# Nanobody substitutions against an Agromyces addiction module component

This site on the addiction module component from Agromyces posed a mixed chemical problem. Leucine, isoleucine, alanine and valine lay among charged residues and a histidine, spread over helices and loops. A binder had to cover the nonpolar surface without leaving the neighboring polar groups short of partners.

Target sequence: MGMTEDTAAGRVEIERWWPHLSIEAKHRLLAELDADLDAETVAEIESITGGAAPDRLTPAEQRFVITQIEAVD

Starting nanobody (VHH) sequence: QWQLVESGGGLVQAGGSLRLSCTASGFTSEIVLEGWYRQTAGNEREWVAFITEGGGEFYADSVEGRFTISRDNAKNTVYLQMNSLKPEDTAVYYCAARALDKSRYRFILYWGQGTPVTVSS

In silico complex, binder last:
Amino acid sequence: MGMTEDTAAGRVEIERWWPHLSIEAKHRLLAELDADLDAETVAEIESITGGAAPDRLTPAEQRFVITQIEAVD
Amino acid sequence: QWQLVESGGGLVQAGGSLRLSCTASGFTSEIVLEGWYRQTAGNEREWVAFITEGGGEFYADSVEGRFTISRDNAKNTVYLQMNSLKPEDTAVYYCAARALDKSRYRFILYWGQGTPVTVSS
Repeated sequence: MGMTEDTAAGRVEIERWWPHLSIEAKHRLLAELDADLDAETVAEIESITGGAAPDRLTPAEQRFVITQIEAVD
Repeated sequence: QWQLVESGGGLVQAGGSLRLSCTASGFTSEIVLEGWYRQTAGNEREWVAFITEGGGEFYADSVEGRFTISRDNAKNTVYLQMNSLKPEDTAVYYCAARALDKSRYRFILYWGQGTPVTVSS
């Protein structure tokens, strides 16, 4: 069973779970974008996706998070 | 109340260097990302570099290897050291801070007033 390839091929797009993370999880993730995700953050992602979560962000995902602009009303 | 104050812009010849500074004050929210965007006439602002609370440094591809972001927490100041400048680096450079707004349950992006940088060939 090719878990590494299957994990990469089955990776849930960050756009599908990032908006649903708690503000606290977003904060912890933003503080250390290039580190392994902590267990609490992984558990939130798993809850949102129904099971799949990455162990760390790819460079593309890091850029998504850095450049995401939220409108201020 | 809050302020982001940039300095260090100016005119420089290609191949030269400049150091931009941004001092943050008056924020009651936690700043989680701090750094720089830039804007040329007629275009949208593009990100240049950010530094995280944990000290991670992130750069746009167009500046990586030439620009270095750093932070002096004692002065609440972030610096952008710009080396090997090219005419295409000509832009207005904006300090930016992403701060946690707990009452809105989101992060807000705040901008400074901008400091112009012109790189002549």

Every structure and binding effect described here was predicted by computation rather than measured. Numbering runs sequentially along each chain and follows no antibody scheme. Each round was compared with the parent, meaning the best design up to that point.

## Round 1: Arg98Gln

Arg98Gln, in CDR3, left predicted affinity about the same. Arginine had hydrogen-bonded to the backbone of target Val65, Ile66 and Gln68, whereas glutamine rested against target Ile69. The new packing may have offset the lost bonds. The starting design remained the parent.

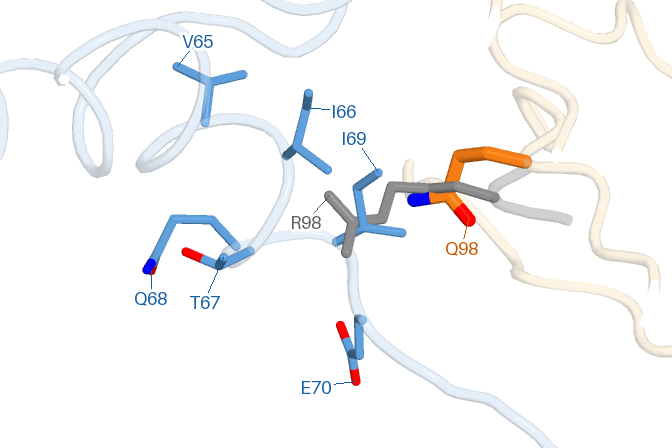
Arg98Gln, with the old side chain in gray, the new one in orange and target Val65 through Glu70 in blue. Only one of the repeated predictions is pictured each time, with dashes for its possible hydrogen bonds; the description keeps to bonds found in a majority of the models.

## Round 2: Thr52Trp and Glu53Tyr

Together, Thr52Trp and Glu53Tyr in CDR2 lowered predicted affinity. Both original residues had touched target Ala31, with Thr52 bonding to its backbone and Glu53 to target His27. The variant could not be placed reliably on the target and was dropped. Two large rings may have crowded this spot, though neither could be blamed individually.

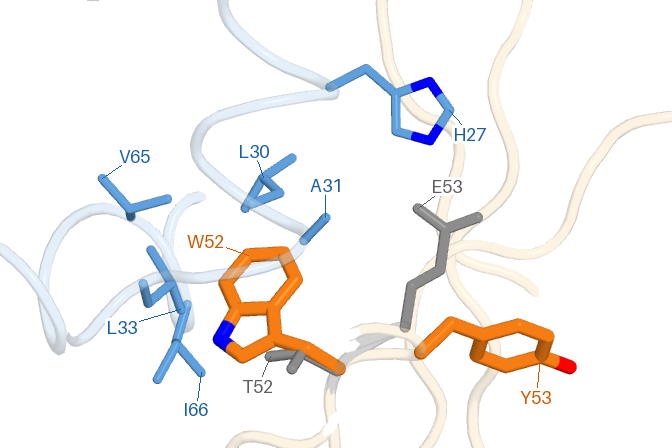
Thr52Trp and Glu53Tyr, overlaid on the parent's pose near target His27, Leu30, Ala31 and Leu33.

## Round 3: Arg106His

Predicted binding was essentially unchanged by Arg106His in CDR3. Arginine had only grazed target Ile23 and the stretch from Glu70 to Asp73, and histidine stayed similarly peripheral. Little seemed to depend on this side chain in the starting pose, and the substitution was not kept.

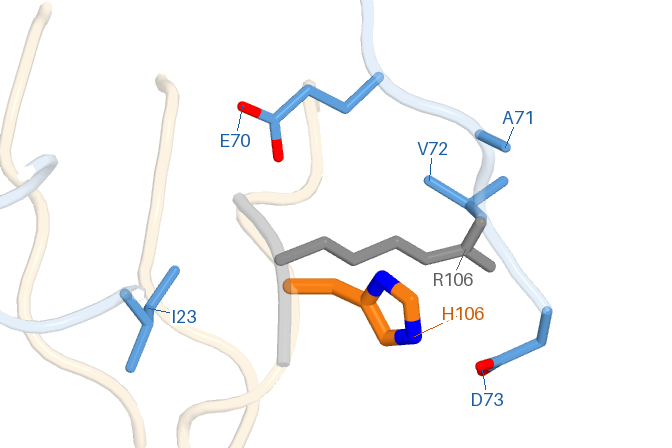
Arg106His beside target Ile23 and Glu70 through Asp73.

## Round 4: Phe58Leu

Phe58Leu, in CDR2, made no appreciable difference to predicted affinity. The ring had lain against target Leu33, Asp34, Gln62 and Ile66, while leucine only brushed Leu33 and Gln62. New packing elsewhere, of binder Val32 on target Leu30 and binder Trp47 on target Arg63, may have compensated. The parent kept Phe58.

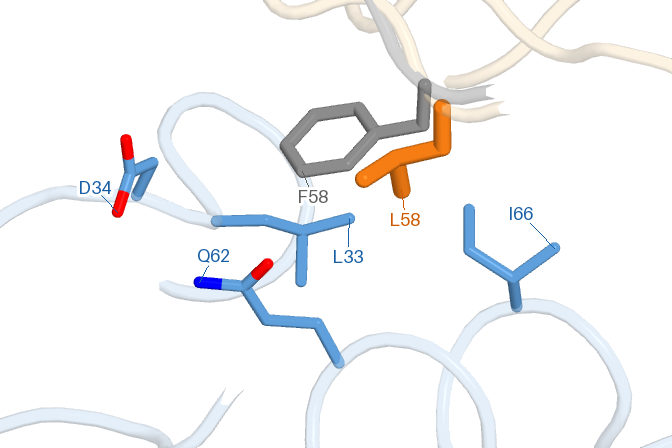
Phe58Leu with target Leu33, Asp34, Gln62 and Ile66.

## Round 5: Glu53Leu and Ile108Val

Predicted affinity rose with Glu53Leu in CDR2 and Ile108Val in CDR3. Leu53 still packed against target Ala31, a suitable partner for a nonpolar side chain, but could not keep glutamate's hydrogen bond to target His27. Binder Glu30 bonded to that histidine instead. Val108 touched target Val72 just as isoleucine had.

Binder Val32 and Trp47 also gained packing, while binder Arg98 lost its bond to target Val65 and binder Leu100 left target Ile23. The benefit could not be assigned to either substitution alone, and both were carried forward.

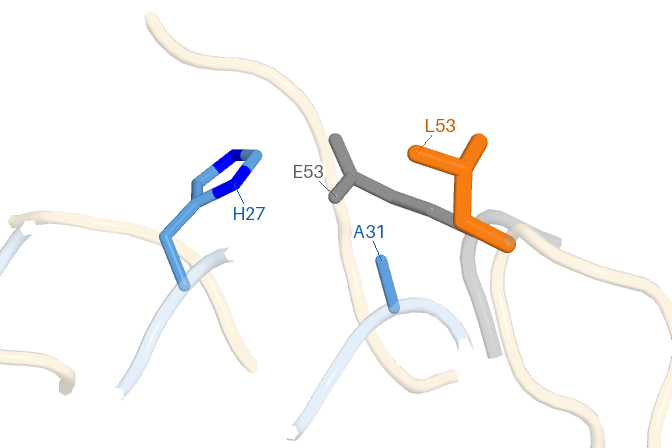
Glu53Leu next to target His27 and Ala31.

## Round 6: Leu53Glu and Arg98Glu

The reversion Leu53Glu, combined with Arg98Glu, was predicted to destabilize the complex. In the parent, Leu53 had touched target Ala31 and Arg98 had bonded to the backbone of target Gln68. No dependable pose emerged for the variant. Added negative charge may have been unwelcome near acidic residues such as target Glu70, but the two effects were not separated. Neither substitution was kept.

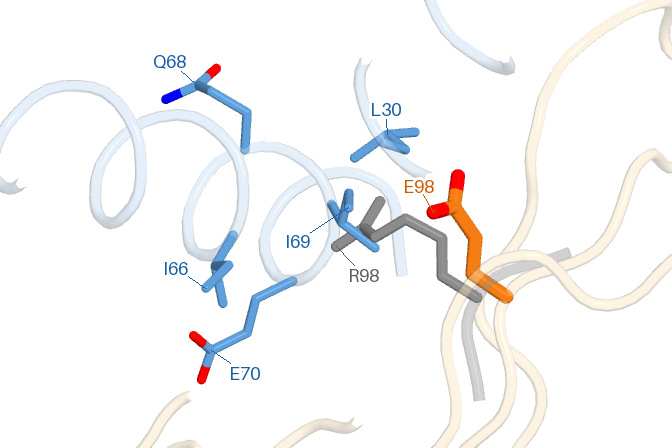
Arg98Glu near target Ile66, Gln68, Ile69 and Glu70.

## Round 7: Phe58Leu

Phe58Leu, made this time on the round 5 parent, reduced predicted binding. The ring had still been packed against target Leu33, Asp34, Gln62 and Ile66, and the variant's placement was too uncertain to show what replaced those contacts. Phe58 stayed. The contrast with round 4 suggested that a substitution's effect could depend on the rest of the binder.

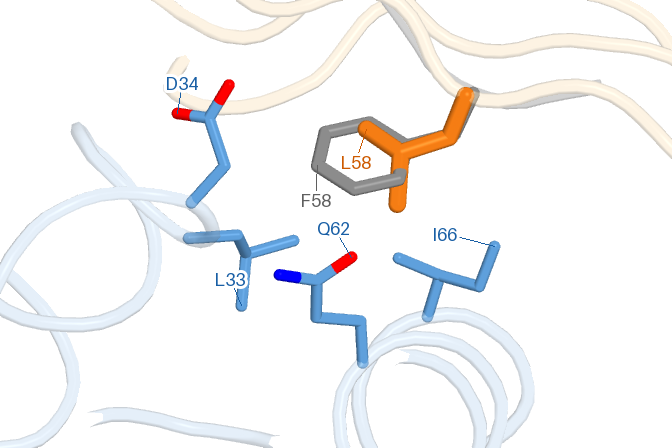
Phe58Leu in the round 5 parent, with target Leu33, Asp34, Gln62 and Ile66.

## Round 8: Val32Leu

With Val32Leu in CDR1, predicted affinity held roughly steady. Both side chains packed against His27 and Leu30 on the target helix. Leucine's extra carbon found no new partner, and valine was retained.

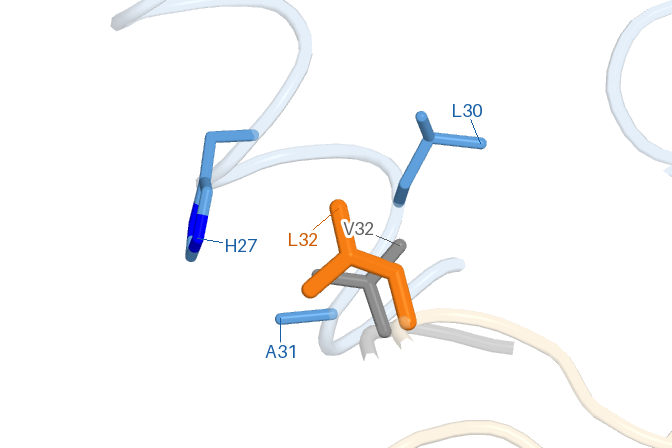
Val32Leu beside target His27, Leu30 and Ala31.

## Round 9: Glu30Ser

Predicted affinity fell with Glu30Ser in CDR1. Glutamate had been hydrogen-bonded to target His27 since round 5. Serine, shorter and uncharged, may have been unable to reach that partner, although the variant gave no trustworthy pose in which to check. The parent kept Glu30.

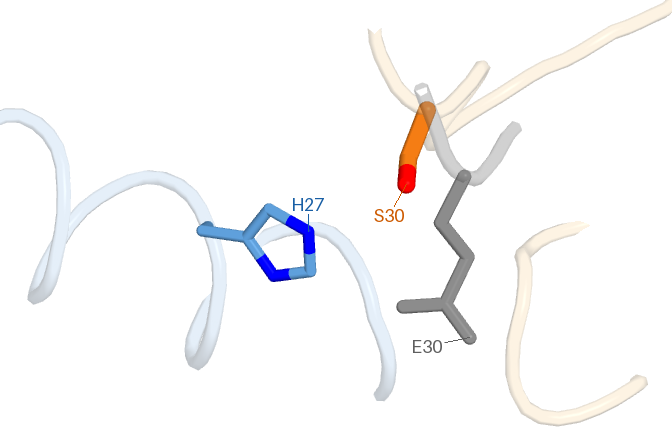
Glu30Ser and target His27.

## Round 10: Arg98Val

Arg98Val in CDR3 made predicted affinity much higher. Valine gave up the hydrogen bond to the backbone of target Gln68 and packed against target Ile69. Around it, binder Leu100 regained target Ile23, binder Arg106 formed a salt bridge with target Glu70, and binder Leu109 made a backbone-to-backbone hydrogen bond with that same glutamate. Binder Trp47 lost contact with target Thr67, and binder Phe58 with target Ile66.

Glutamine had also reached Ile69 in round 1 without benefit, so that contact alone was an unlikely explanation. More plausibly, a compact nonpolar residue let the rest of CDR3 settle against the target loop. This variant became the parent.

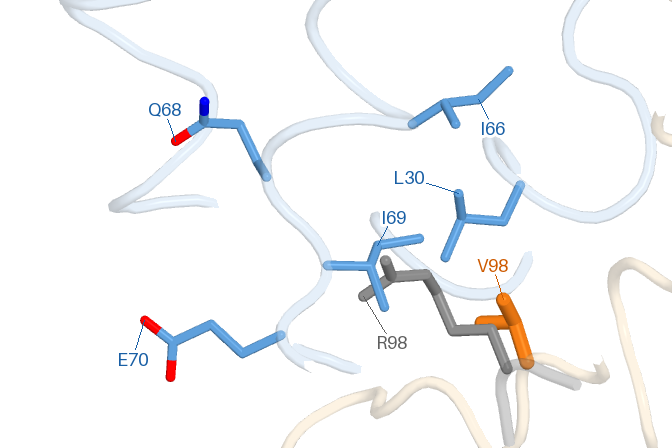
Arg98Val among target Leu30, Ile66, Gln68, Ile69 and Glu70.

## Round 11: Tyr105Arg

Tyr105Arg, also in CDR3, left predicted binding about where it was. Tyrosine had packed against target Ile23 and hydrogen-bonded to target Glu24, while arginine merely skimmed Ile23. Those contacts apparently contributed little net stability, perhaps because water could satisfy the glutamate equally well. The substitution was not adopted.

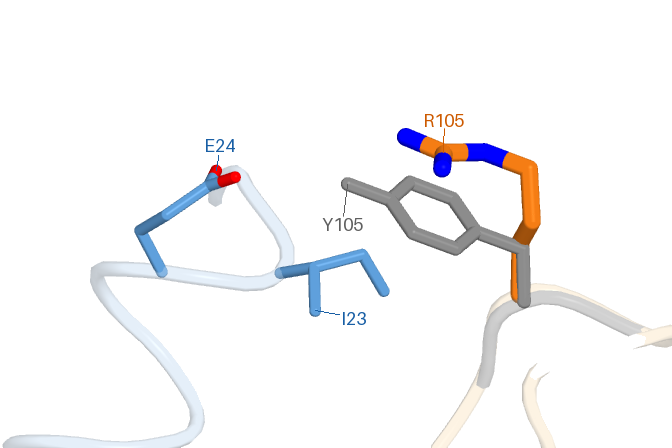
Tyr105Arg near target Ile23 and Glu24.

## Round 12: Phe107Tyr

Predicted affinity was lower with Phe107Tyr in CDR3. Either ring lay against target Ile23, Lys26, His27 and Leu30, so the contacts did not explain the loss. One possibility was that the added hydroxyl shed water without finding a hydrogen-bond partner. Phenylalanine stayed.

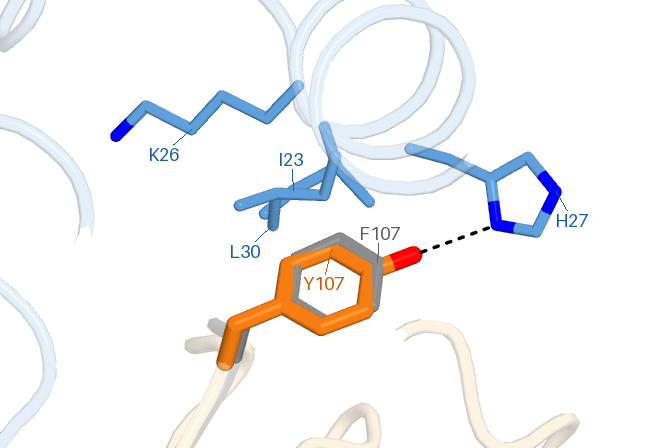
Phe107Tyr against target Ile23, Lys26, His27 and Leu30.

## Round 13: Leu53His and Phe107Leu

Pairing Leu53His with Phe107Leu sharply reduced predicted binding. His53 still touched target Ala31, but Leu107 no longer reached target Leu30. The hydrogen bonds from binder Glu30 to target His27 and from binder Thr52 to target Ala31 also disappeared, and fresh packing elsewhere did not make up the difference.

Losing the broad aromatic face may have loosened the fit along the helix, though the more polar histidine could also have contributed. Both substitutions were discarded.

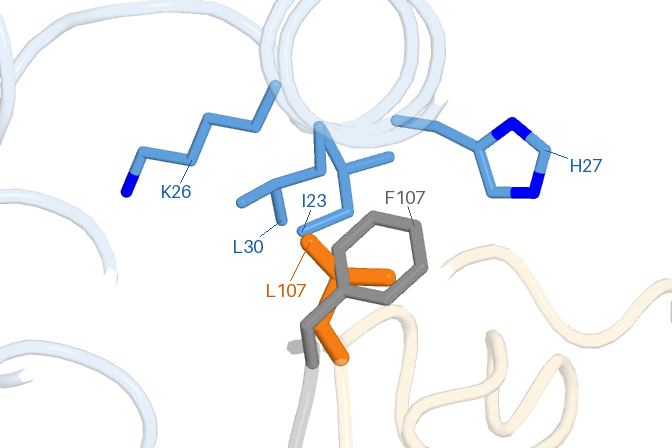
Phe107Leu with target Ile23, Lys26, His27 and Leu30.

## Round 14: Thr52Ile and Tyr110Ile

Thr52Ile in CDR2 and Tyr110Ile in CDR3 were together predicted to destabilize the complex severely. Ile52 packed against target Glu32 and Leu33 but had no hydroxyl to bond with the backbone of target Ala31. Ile110 preserved tyrosine's contact with target Val72, while binder Val32 lost target His27. The missing hydrogen bond was a plausible cause, but a cost at position 110 could not be excluded. The parent stood.

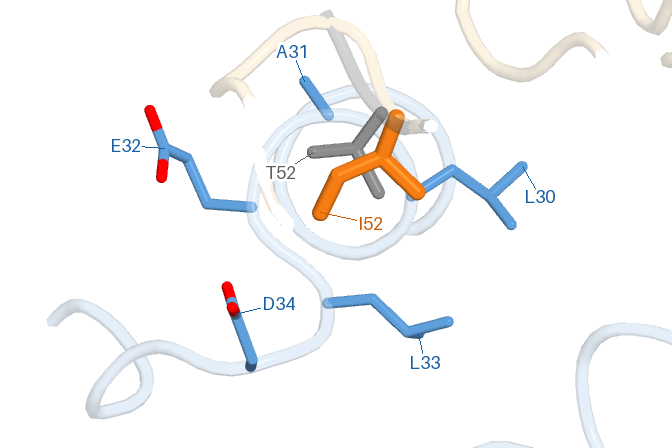
Thr52Ile beside target Leu30 through Asp34.

## Round 15: Tyr105His

Tyr105His had little effect on predicted affinity. Histidine kept the packing against target Ile23 and lost the hydrogen bond to target Glu24. As in round 11, that bond looked dispensable. Tyr105 remained in the parent.

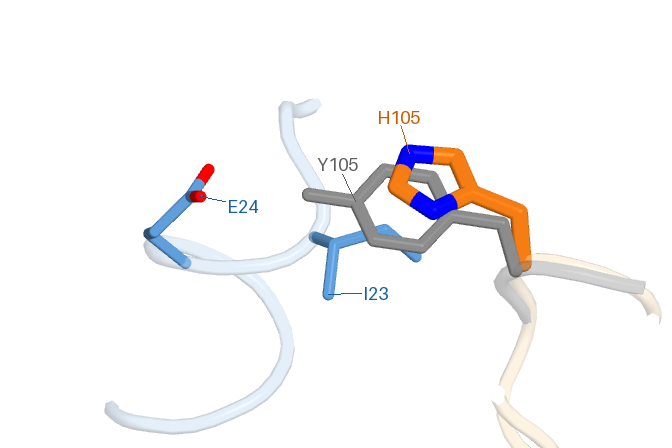
Tyr105His next to target Ile23 and Glu24.

## Round 16: Phe58Val

Predicted binding improved with Phe58Val in CDR2. The ring had packed against target Leu33, Asp34 and Gln62, which valine hardly reached. The gains appeared at target Ala31, which picked up packing from binder Val32 and a backbone-to-backbone hydrogen bond from binder Leu53.

A smaller side chain may have let CDR2 sit closer to the end of the helix. Leucine had not helped in rounds 4 and 7, but it differs in shape and was tried while Phe58 still touched target Ile66. Val58 was carried forward.

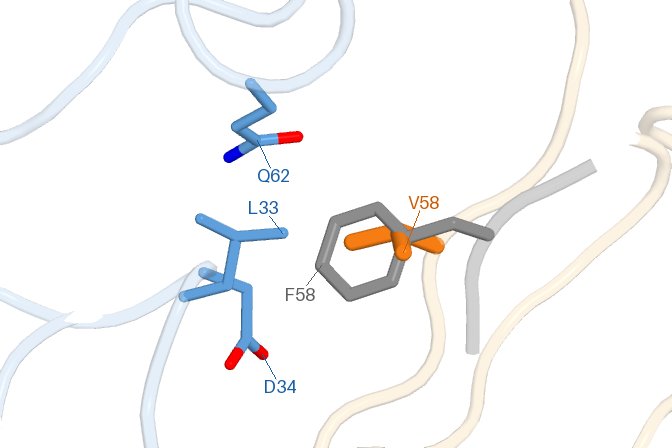
Phe58Val near target Leu33, Asp34 and Gln62.

## Round 17: Thr52Ser

Thr52Ser in CDR2 lowered predicted affinity. Serine kept the hydrogen bond to the backbone of target Ala31 but lost the packing against target Leu33. Binder Leu53 also lost its backbone bond to that alanine, and binder Tyr110 left target Val72, although binder Leu33 and Val58 gained contacts. Threonine's methyl group probably helped hold the loop in place, and Thr52 was retained.

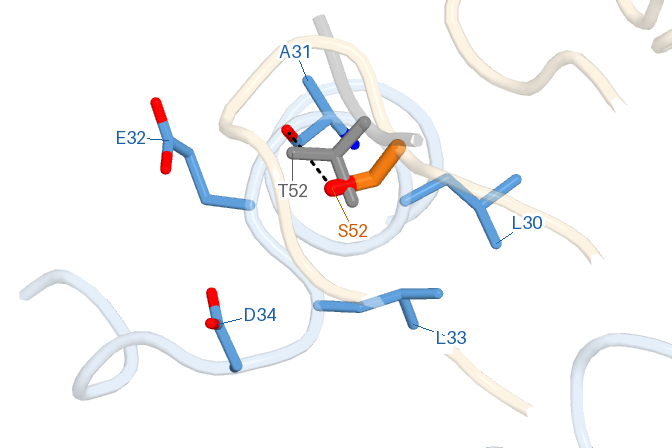
Thr52Ser with target Leu30 through Asp34.

## The final design: Glu53Leu, Phe58Val, Arg98Val and Ile108Val

The best design was the round 16 variant, which combined the substitutions kept in rounds 5, 10 and 16. Its predicted affinity was much higher than that of the starting nanobody, and its interface was modelled with confidence.

Final sequence: QWQLVESGGGLVQAGGSLRLSCTASGFTSEIVLEGWYRQTAGNEREWVAFITLGGGEVYADSVEGRFTISRDNAKNTVYLQMNSLKPEDTAVYYCAAVALDKSRYRFVLYWGQGTPVTVSS

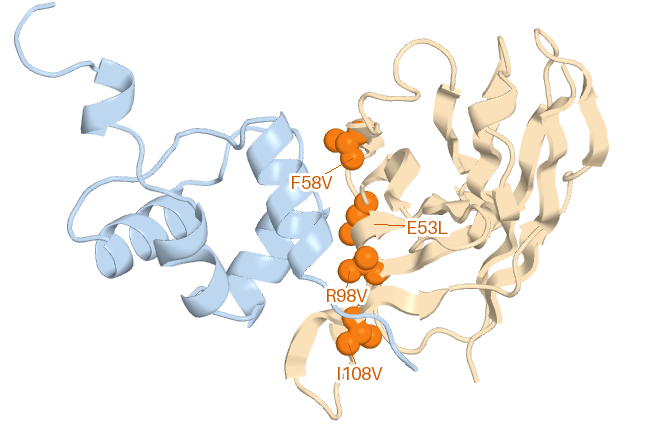
The whole final complex, with the target in pale blue, the binder in pale orange and the side chains of binder Leu53, Val58, Val98 and Val108 as orange spheres.

## What this target wants from a binder

Along the target helix from Ile23 to Ala31, the predictions favored nonpolar cover with a polar partner for the histidine. Binder Phe107 lay across the helix, supported by Val32 and Leu100, while binder Glu30 bonded to target His27. At the end of the helix, threonine suited binder position 52, apparently because it supplied both a hydroxyl and a methyl group. The backbones of binder Leu53 and Gly54 bonded to target Ala31, and valine was preferred at position 58 in the final setting.

At the target loop from Ile69 to Val72, the predictions favored a small nonpolar residue at binder position 98, where valine gave the largest gain. Binder Leu109 paired with the loop's backbone, and binder Val108, Tyr110 and Trp111 packed alongside. Nearby, binder Trp47 and Phe50 covered target Ile66, and binder Asp61 formed a salt bridge with target Arg63, though those three positions were never varied. Binder positions 105 and 106 tolerated the replacements tried.

The predictions argued against tyrosine at binder position 107 and serine at 30 or 52. They also disfavored large rings at 52 and 53, glutamates at 53 and 98, His53 with Leu107, and isoleucines at 52 and 110, although each of those warnings rested on a pair of substitutions made together.